Student: The target is a bacterial glycosyltransferase, with this sequence: MLKLMFSVLISVYYNESISYFKKSLDSILYQTLLPAEVVLVKDGILTDDLNCIVKEYSQKYPILKV

The starting minibinder is: MSLEEFLNELVRRYPSIKSIKSRVEIIGGEKIIILDVEHEDISAKDRREIIRRTIEYFERALEGKNAEKITVRINFRGPGPPMEVVIEIEPHQ

Predicted complex (target, then binder):
Amino acid sequence: MLKLMFSVLISVYYNESISYFKKSLDSILYQTLLPAEVVLVKDGILTDDLNCIVKEYSQKYPILKV
Amino acid sequence: MSLEEFLNELVRRYPSIKSIKSRVEIIGGEKIIILDVEHEDISAKDRREIIRRTIEYFERALEGKNAEKITVRINFRGPGPPMEVVIEIEPHQ
């Protein structure tokens, strides 16, 4: 019998597209097989729009660590 | 099914994938398989399916084998933030 764990690392930087960023988060956070951990790394100072998305998703998905 | 055959099937099934390159590294005696996936605009559904199929492939490849841990690292490179998925599969004790 096998033990499975997986984790995800996402790097977001200041000029990241809002739509691509949301799509990437949705691809790993809205599913039946959840990773053990999702780590989001902010690379530099993000725009207010990007920070708002990070706050929204981290509040909705406790598995998302910033 | 061989790893090469599996990866070729992914490229055929998911048009957003431009290429997948694989390599193996051994670090501290642990085998790590690295998959570099170069892609165009990829849907959330397709990304989830690629991850799931990769997990299933390696679970099947390890089934019935003696205690060997395998780590698979998928690097998604394309539009959007860089994403690394680390999959660890090992036998129960």

Tutor: All the structures and outcomes here are computed predictions, with no experimental measurement behind them.

Student: The first mutant makes Arg48Gln, Glu84Arg, Val85Thr and Val86Ala in the binder. What do the original residues touch?

Tutor: Arg48, in helix 2, hydrogen-bonds to the target's Asp26 backbone and lies against Ser27 and Gln31. In strand 4, Glu84 and Val86 pair backbones with target Leu9 and Ser7, while Val85 touches Val8. The mutant ranks worse than the start, which remains the incumbent. It has no reliable pose, so the cause is unclear.

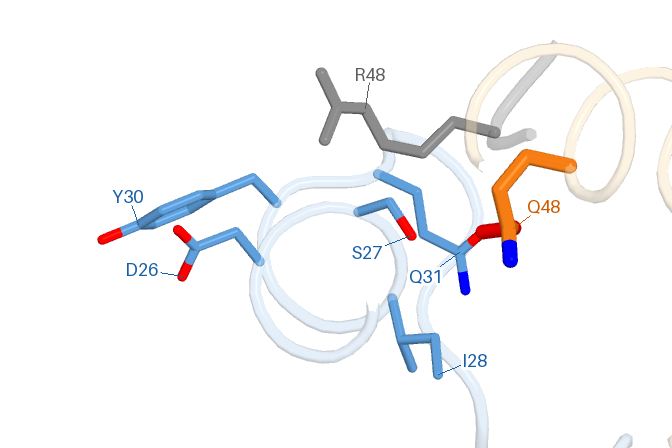
Arg48Gln near target Asp26, Ser27 and Gln31, with the old side chain gray, the new one orange and target residues blue. Each close-up shows one of several predicted models, with close polar atoms joined by dashes; the text goes by what most predictions agree on, which may be fewer bonds.

Student: What about Ile55Leu with Gly80Lys?

Tutor: Ile55, in helix 2, rests on target Leu4 and Phe6, and loop residue Gly80 grazes target Glu16 and Tyr20. Predicted affinity falls, and the binder's placement is uncertain. Isoleucine's shape or glycine's backbone freedom might matter.

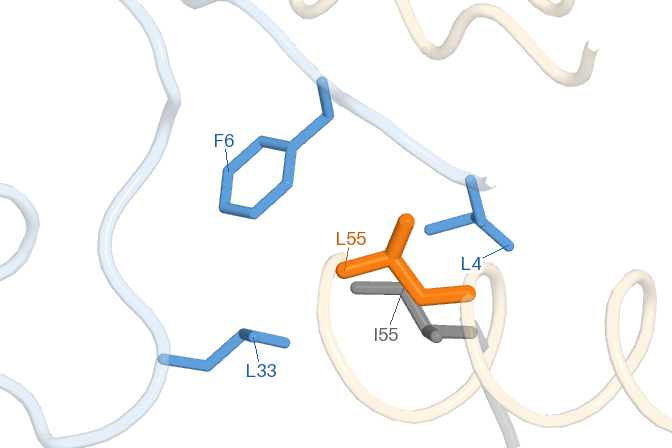
Ile55Leu beside target Leu4, Phe6 and Leu33.

Student: And Ala44Leu, Glu63Met, Val86Arg and Glu90Phe?

Tutor: Ala44, in helix 2, touches target Asp26 and Ser27, and loop residue Glu63 brushes target Leu2. Val86 and loop residue Glu90 make backbone hydrogen bonds to target Ser7 and Lys3. The ranking is essentially unchanged, so the incumbent stays. Both bonds survive, as suits interactions that need no particular side chain. Leu44, Met63 and Phe90 add packing on target Lys23, Leu2 and Met5 respectively, but binder His92 loses its backbone bond to target Met1, perhaps offsetting the gains.

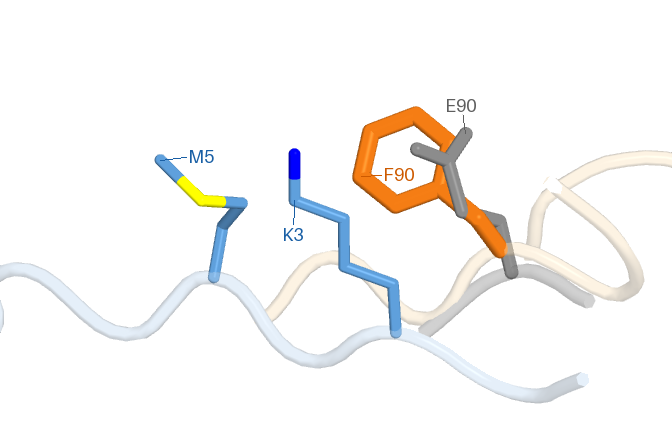
Glu90Phe beside target Lys3 and Met5.

Student: How do Asp41Gln, Pro79Phe, Met83Tyr and Ile87Tyr fare?

Tutor: Loop residues Asp41 and Pro79 touch target Tyr20, and Asp41 forms a salt bridge with target Lys23. In strand 4, Met83 nestles among target Val8, Ile10, Ser24 and Ile28, and Ile87 meets target Phe6. This mutant ranks far worse, with no dependable pose. Losing the charge pair or crowding the interface with rings could explain it.

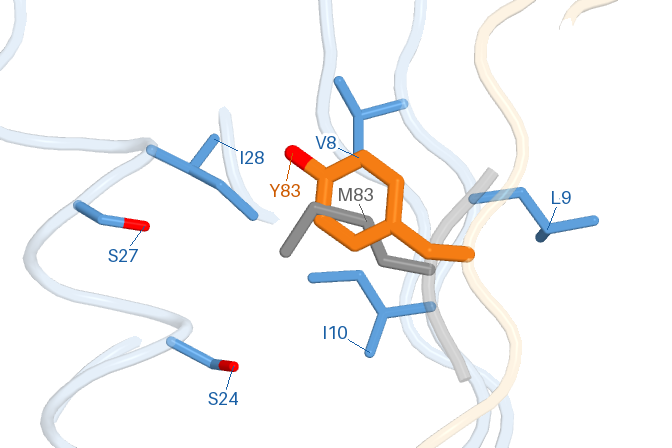
Met83Tyr among target Val8, Ile10, Ser24 and Ile28.

Student: What happens with Leu62Phe, Gly80Asn, Ile89Phe and Pro91Ser?

Tutor: Leu62, in helix 2, and loop residue Ile89 both lean on target Leu2. Loop residue Pro91 skims target Met1 and Leu2, as Gly80 does Glu16 and Tyr20. The modelled interaction gets weaker. The pose is too uncertain to show why, though the phenylalanines may be too bulky.

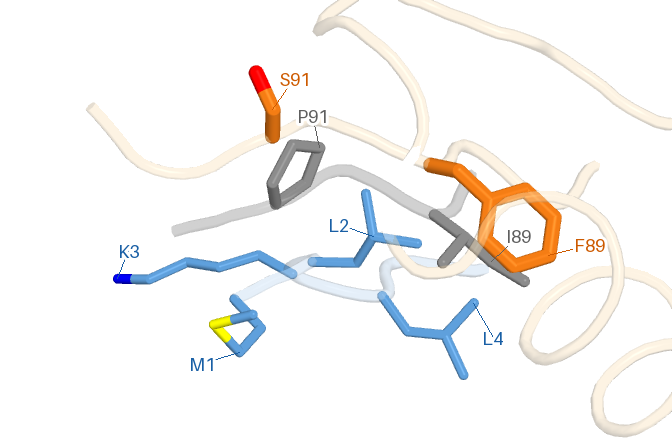
Ile89Phe and Pro91Ser near target Met1 through Leu4.

Student: And Arg48Leu, Leu62Arg, Glu63Lys and Gly80Val?

Tutor: Arg48 contacts target Asp26, Ser27 and Gln31, and Leu62 covers target Leu2; Glu63 and Gly80 make only glancing contacts. Predicted affinity falls sharply, and no trustworthy pose emerges. Lysine, asparagine and valine at position 80 have all accompanied losses, suggesting that this loop prefers glycine, although none is tried alone.

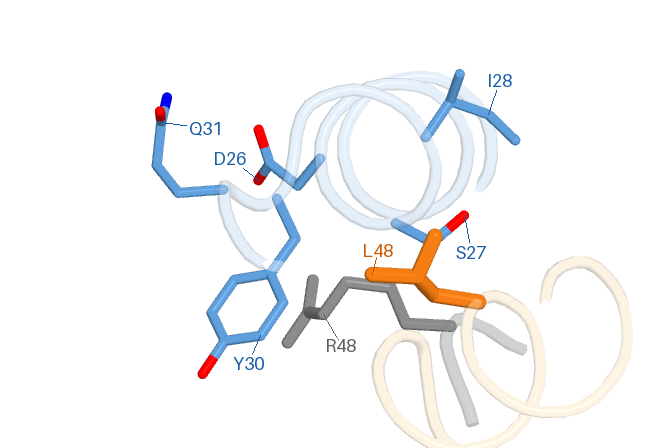
Arg48Leu near target Asp26, Ser27 and Gln31.

Student: What does Glu90Pro do by itself?

Tutor: Glu90 lies against target Lys3 and bonds to its backbone. The mutant ranks better and becomes the incumbent. Proline, which lacks a backbone NH, makes no steady target contact here, but packing shifts elsewhere. Binder Ile51 and Val85 gain target Phe6, and binder Glu59 gains target Leu4. Meanwhile Val85, Ile87 and Ile89 leave target Val8, Phe6 and Leu2 respectively. Proline may stiffen the end of the strand and favor this different seating.

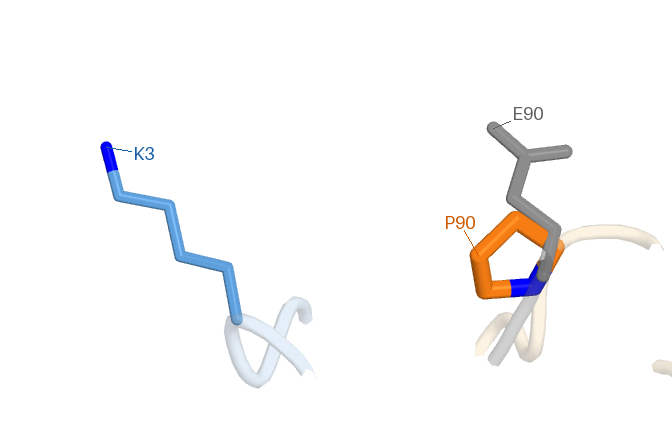
Glu90Pro beside target Lys3.

Student: How about Asp41Lys with Pro81Arg?

Tutor: Asp41 touches target Tyr20 and pairs with Lys23. Loop residue Pro81 fits among target Ile10, Glu16, Phe21 and Ser24. The modelled interaction gets much weaker. Without a credible pose, I can only infer that Lys41 repels the target's lysine, or that arginine fits proline's niche poorly.

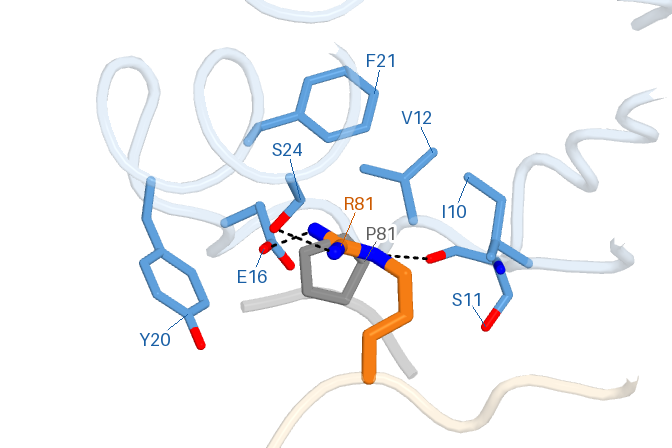
Pro81Arg among target Ile10, Glu16, Phe21 and Ser24.

Student: And Gly80Asn, Val85Tyr and His92Ile?

Tutor: Gly80 lightly contacts target Glu16 and Tyr20, Val85 now sits on target Phe6, and His92, in the tail, has no lasting contact. This ranks far worse and cannot be placed reliably. Tyrosine could crowd Phe6, but the glycine is also gone again.

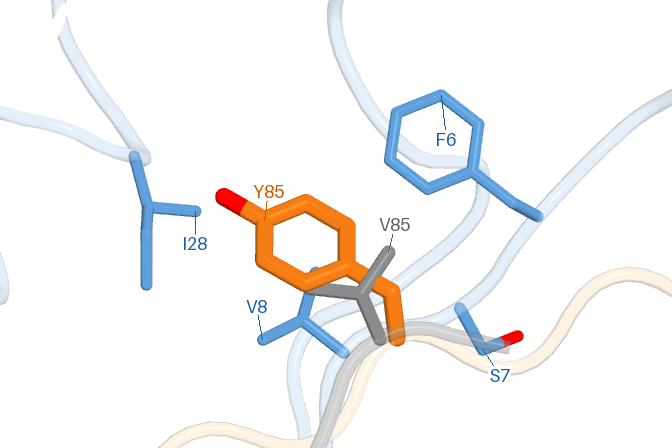
Val85Tyr near target Phe6, Val8 and Ile28.

Student: What comes of Ala44Lys, Arg48His, Arg53Lys and Ile89Val?

Tutor: Ala44 touches target Ser27, and Arg48 still engages target Asp26, Ser27 and Gln31. Neither Arg53, in helix 2, nor Ile89 has a steady partner. Predicted affinity rises, and all four mutations carry forward. Lys44 reaches target Asp26 as well as Ser27, His48 lies against target Gln31 and Leu33, and Val89 meets target Leu4. Binder Arg47 also gains a hydrogen bond to target Ser24. Positive charge near Asp26 and added nonpolar packing plausibly help, though no single mutation can take the credit.

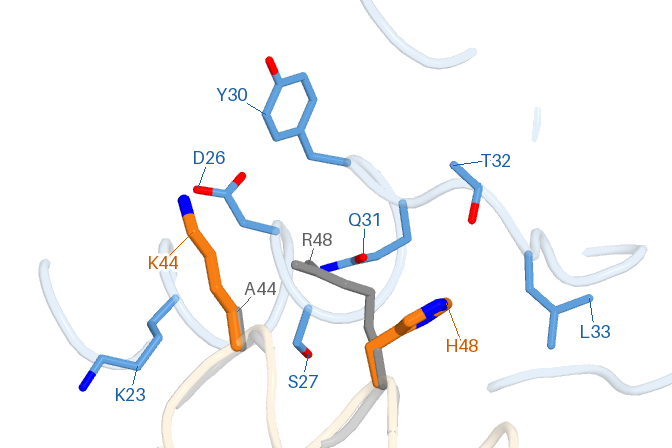
Arg48His and Ala44Lys near target Asp26, Ser27, Gln31 and Leu33.

Student: What about Pro79Tyr and Glu84Ala?

Tutor: Pro79 rests on target Tyr20, and Glu84 pairs backbones with target Leu9. The mutant ranks far worse than the incumbent, with its pose unresolved. Alanine can make the same backbone bond, so I suspect a looser loop without proline, or alanine's modest preference for strands.

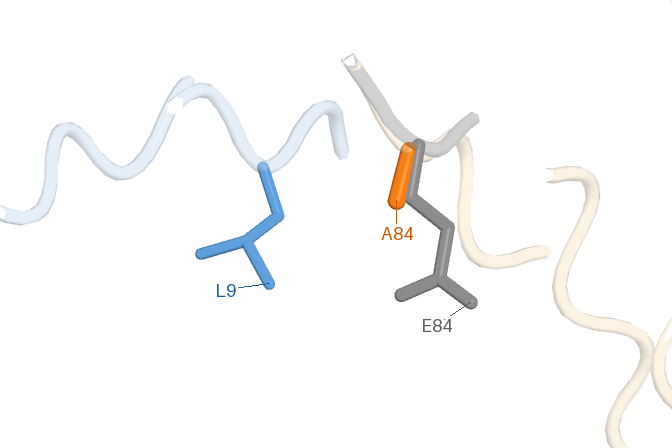
Glu84Ala beside target Leu9.

Student: And Glu59Val with Val85Ser?

Tutor: Glu59, in helix 2, lies along target Lys3 and Leu4 and hydrogen-bonds to the Leu4 backbone. Val85 covers target Phe6. Predicted affinity falls steeply. No pose is convincing, but valine's side chain cannot hydrogen-bond and serine offers a ring little nonpolar surface, so either mutation could hurt.

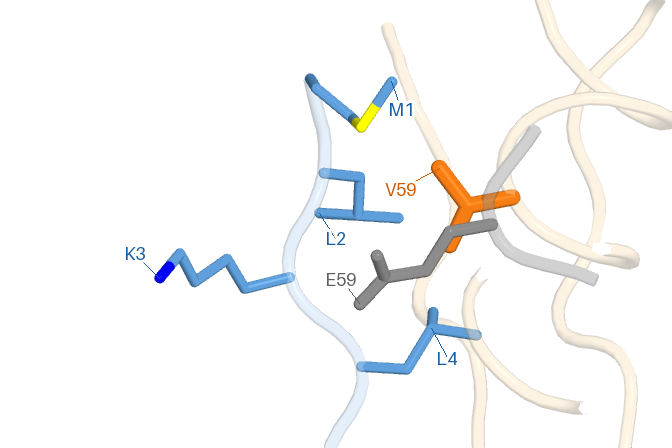
Glu59Val, laid onto the earlier design's pose, near target Lys3 and Leu4.

Student: How do Ser16Ala and Asp46Glu do?

Tutor: Neither Ser16, in a loop, nor Asp46, in helix 2, steadily touches the target. The modelled interaction gets stronger, making this the incumbent. The new residues also lack steady contacts, although binder Glu63 now settles against target Leu2. The contacts don't really explain the gain.

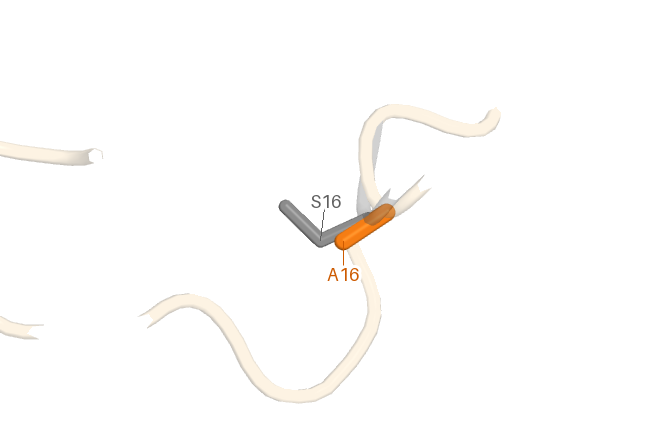
Ser16Ala, with no target residue close enough to draw.

Student: What happens with Pro81Arg, Glu84Arg and Glu88Asn?

Tutor: Pro81 occupies its niche among target Ile10, Glu16, Phe21 and Ser24. Glu84 bonds to target Leu9, and Glu88, in strand 4, grazes target Leu4 and Met5. The mutant ranks far worse. Arg84 keeps the backbone bond, and Asn88 remains peripheral. Arg81 gains a salt bridge with target Glu16 and hydrogen bonds to Ser11, Tyr20 and Ser24, but loses Phe21. Binder Asp41 also loses target Tyr20 and Lys23, and Lys44 leaves target Asp26. The new polar bonds apparently cannot make up for the disturbed fit.

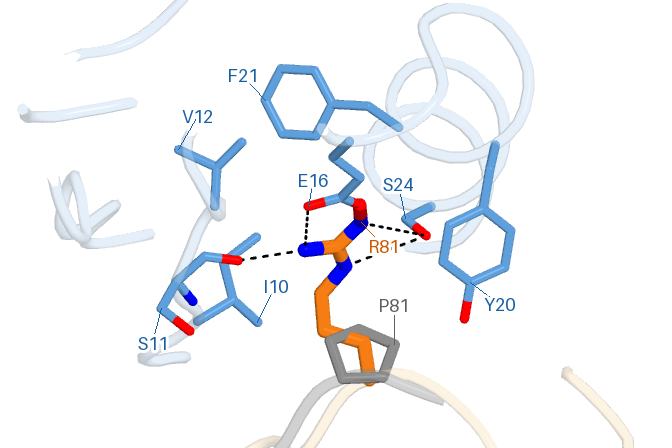
Pro81Arg, with the old binder laid onto the new pose, near target Ser11, Glu16, Tyr20, Phe21 and Ser24.

Student: And Phe58Tyr, Pro81Leu, Ile87Val and Val89Lys?

Tutor: Phe58, in helix 2, brushes target Leu2 and Leu4, Pro81 fills the same niche, and Ile87 and Val89 touch target Leu4. There is a large fall in predicted affinity. Contacts near Leu4 persist and some appear elsewhere, but Leu81 loses target Ile10 and Phe21. Binder Asp41 and Lys44 lose the same partners as with Arg81. That repetition suggests proline's compact ring matters more than hydrophobicity alone, although neither mutant isolates it.

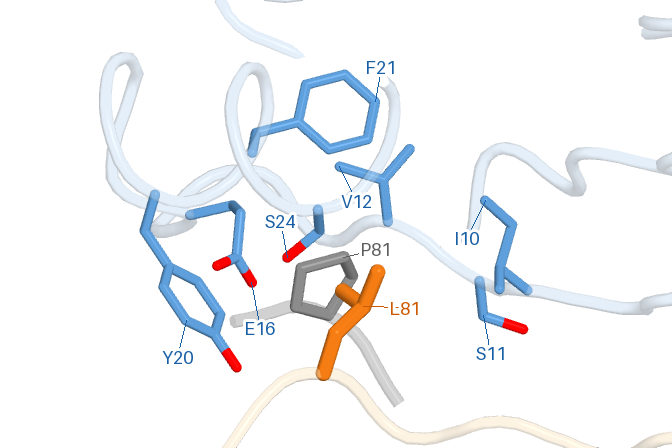
Pro81Leu among target Ile10, Glu16, Phe21 and Ser24.

Student: What about Glu4Arg, Glu30Tyr and Lys44Arg?

Tutor: Glu4, in helix 1, and Glu30, in strand 2, have no steady target contact, while Lys44 touches target Asp26 and Ser27. This mutant ranks better and takes over as incumbent. Arg44 keeps those contacts, reaches target Lys23 and forms a salt bridge with Asp26. Arg4 and Tyr30 stay off the interface. Binder Glu88 and Pro90 engage target Met5, and binder Ala67 replaces Glu59 and Glu63 in packing against target Leu2, while Val89 leaves target Leu4. The salt bridge is a plausible cause, but the other mutations may contribute.

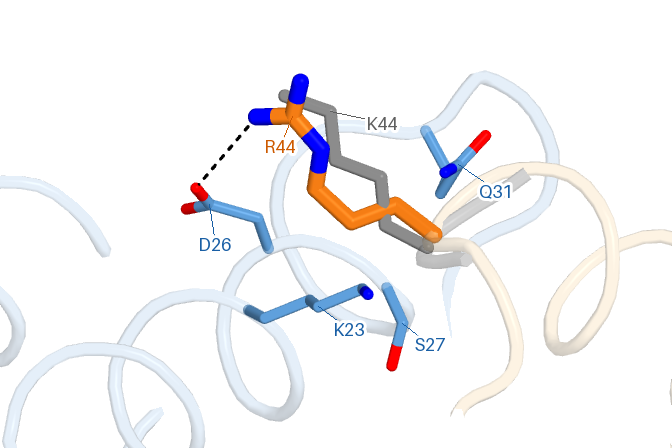
Lys44Arg near target Lys23, Asp26 and Ser27.

Student: Which design is best overall?

Tutor: That one, which ranks far better than the start. It carries Glu4Arg, Ser16Ala, Glu30Tyr, Ala44Arg, Asp46Glu, Arg48His, Arg53Lys, Ile89Val and Glu90Pro.

Its sequence is: MSLREFLNELVRRYPAIKSIKSRVEIIGGYKIIILDVEHEDISRKERHEIIRKTIEYFERALEGKNAEKITVRINFRGPGPPMEVVIEVPPHQ

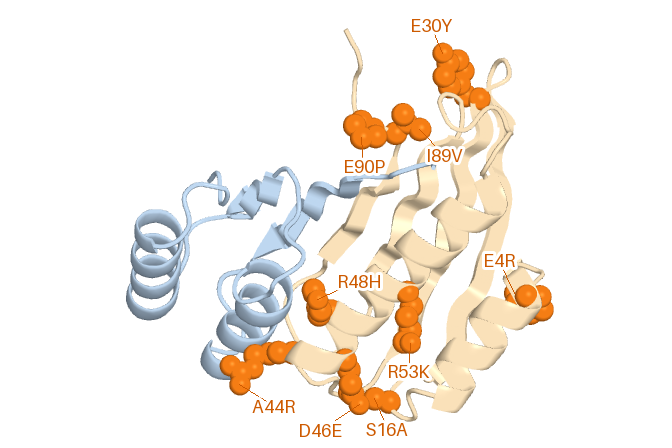
The whole final complex, with the target pale blue, the binder pale orange and side chains that differ from the start as orange spheres.

Student: So what does this target want from a binder?

Tutor: The predictions favor a paired strand supported by nonpolar packing. Binder positions 82, 84, 86 and 88 bond backbone to backbone with target Ser11, Leu9, Ser7 and Met5. Met83 sits among target Val8, Ile10 and Ile28, while the branched side chains of Ile51, Ile55, Val85 and Ile87 cover target Phe6 and Leu4. Glu59 adds a hydrogen bond to the Leu4 backbone.

Along the target's helix, they favor complementary charges: binder Asp41 opposite Lys23, and Arg44 opposite Asp26. Binder Arg47 bonds to target Ser24 and Ser27, and His48 covers target Gln31 and Leu33.

They also favor keeping the binder's Pro79, Gly80 and Pro81, and placing proline at 90, the only mutation shown to help alone. The warnings are less certain because they come from combined mutations: avoid larger residues in that proline-rich loop, losing the acid at 41 or 59, tyrosine at 83 or 87, and polar or bulky side chains at 85. Extra contacts alone need not raise predicted affinity, especially when they displace existing ones.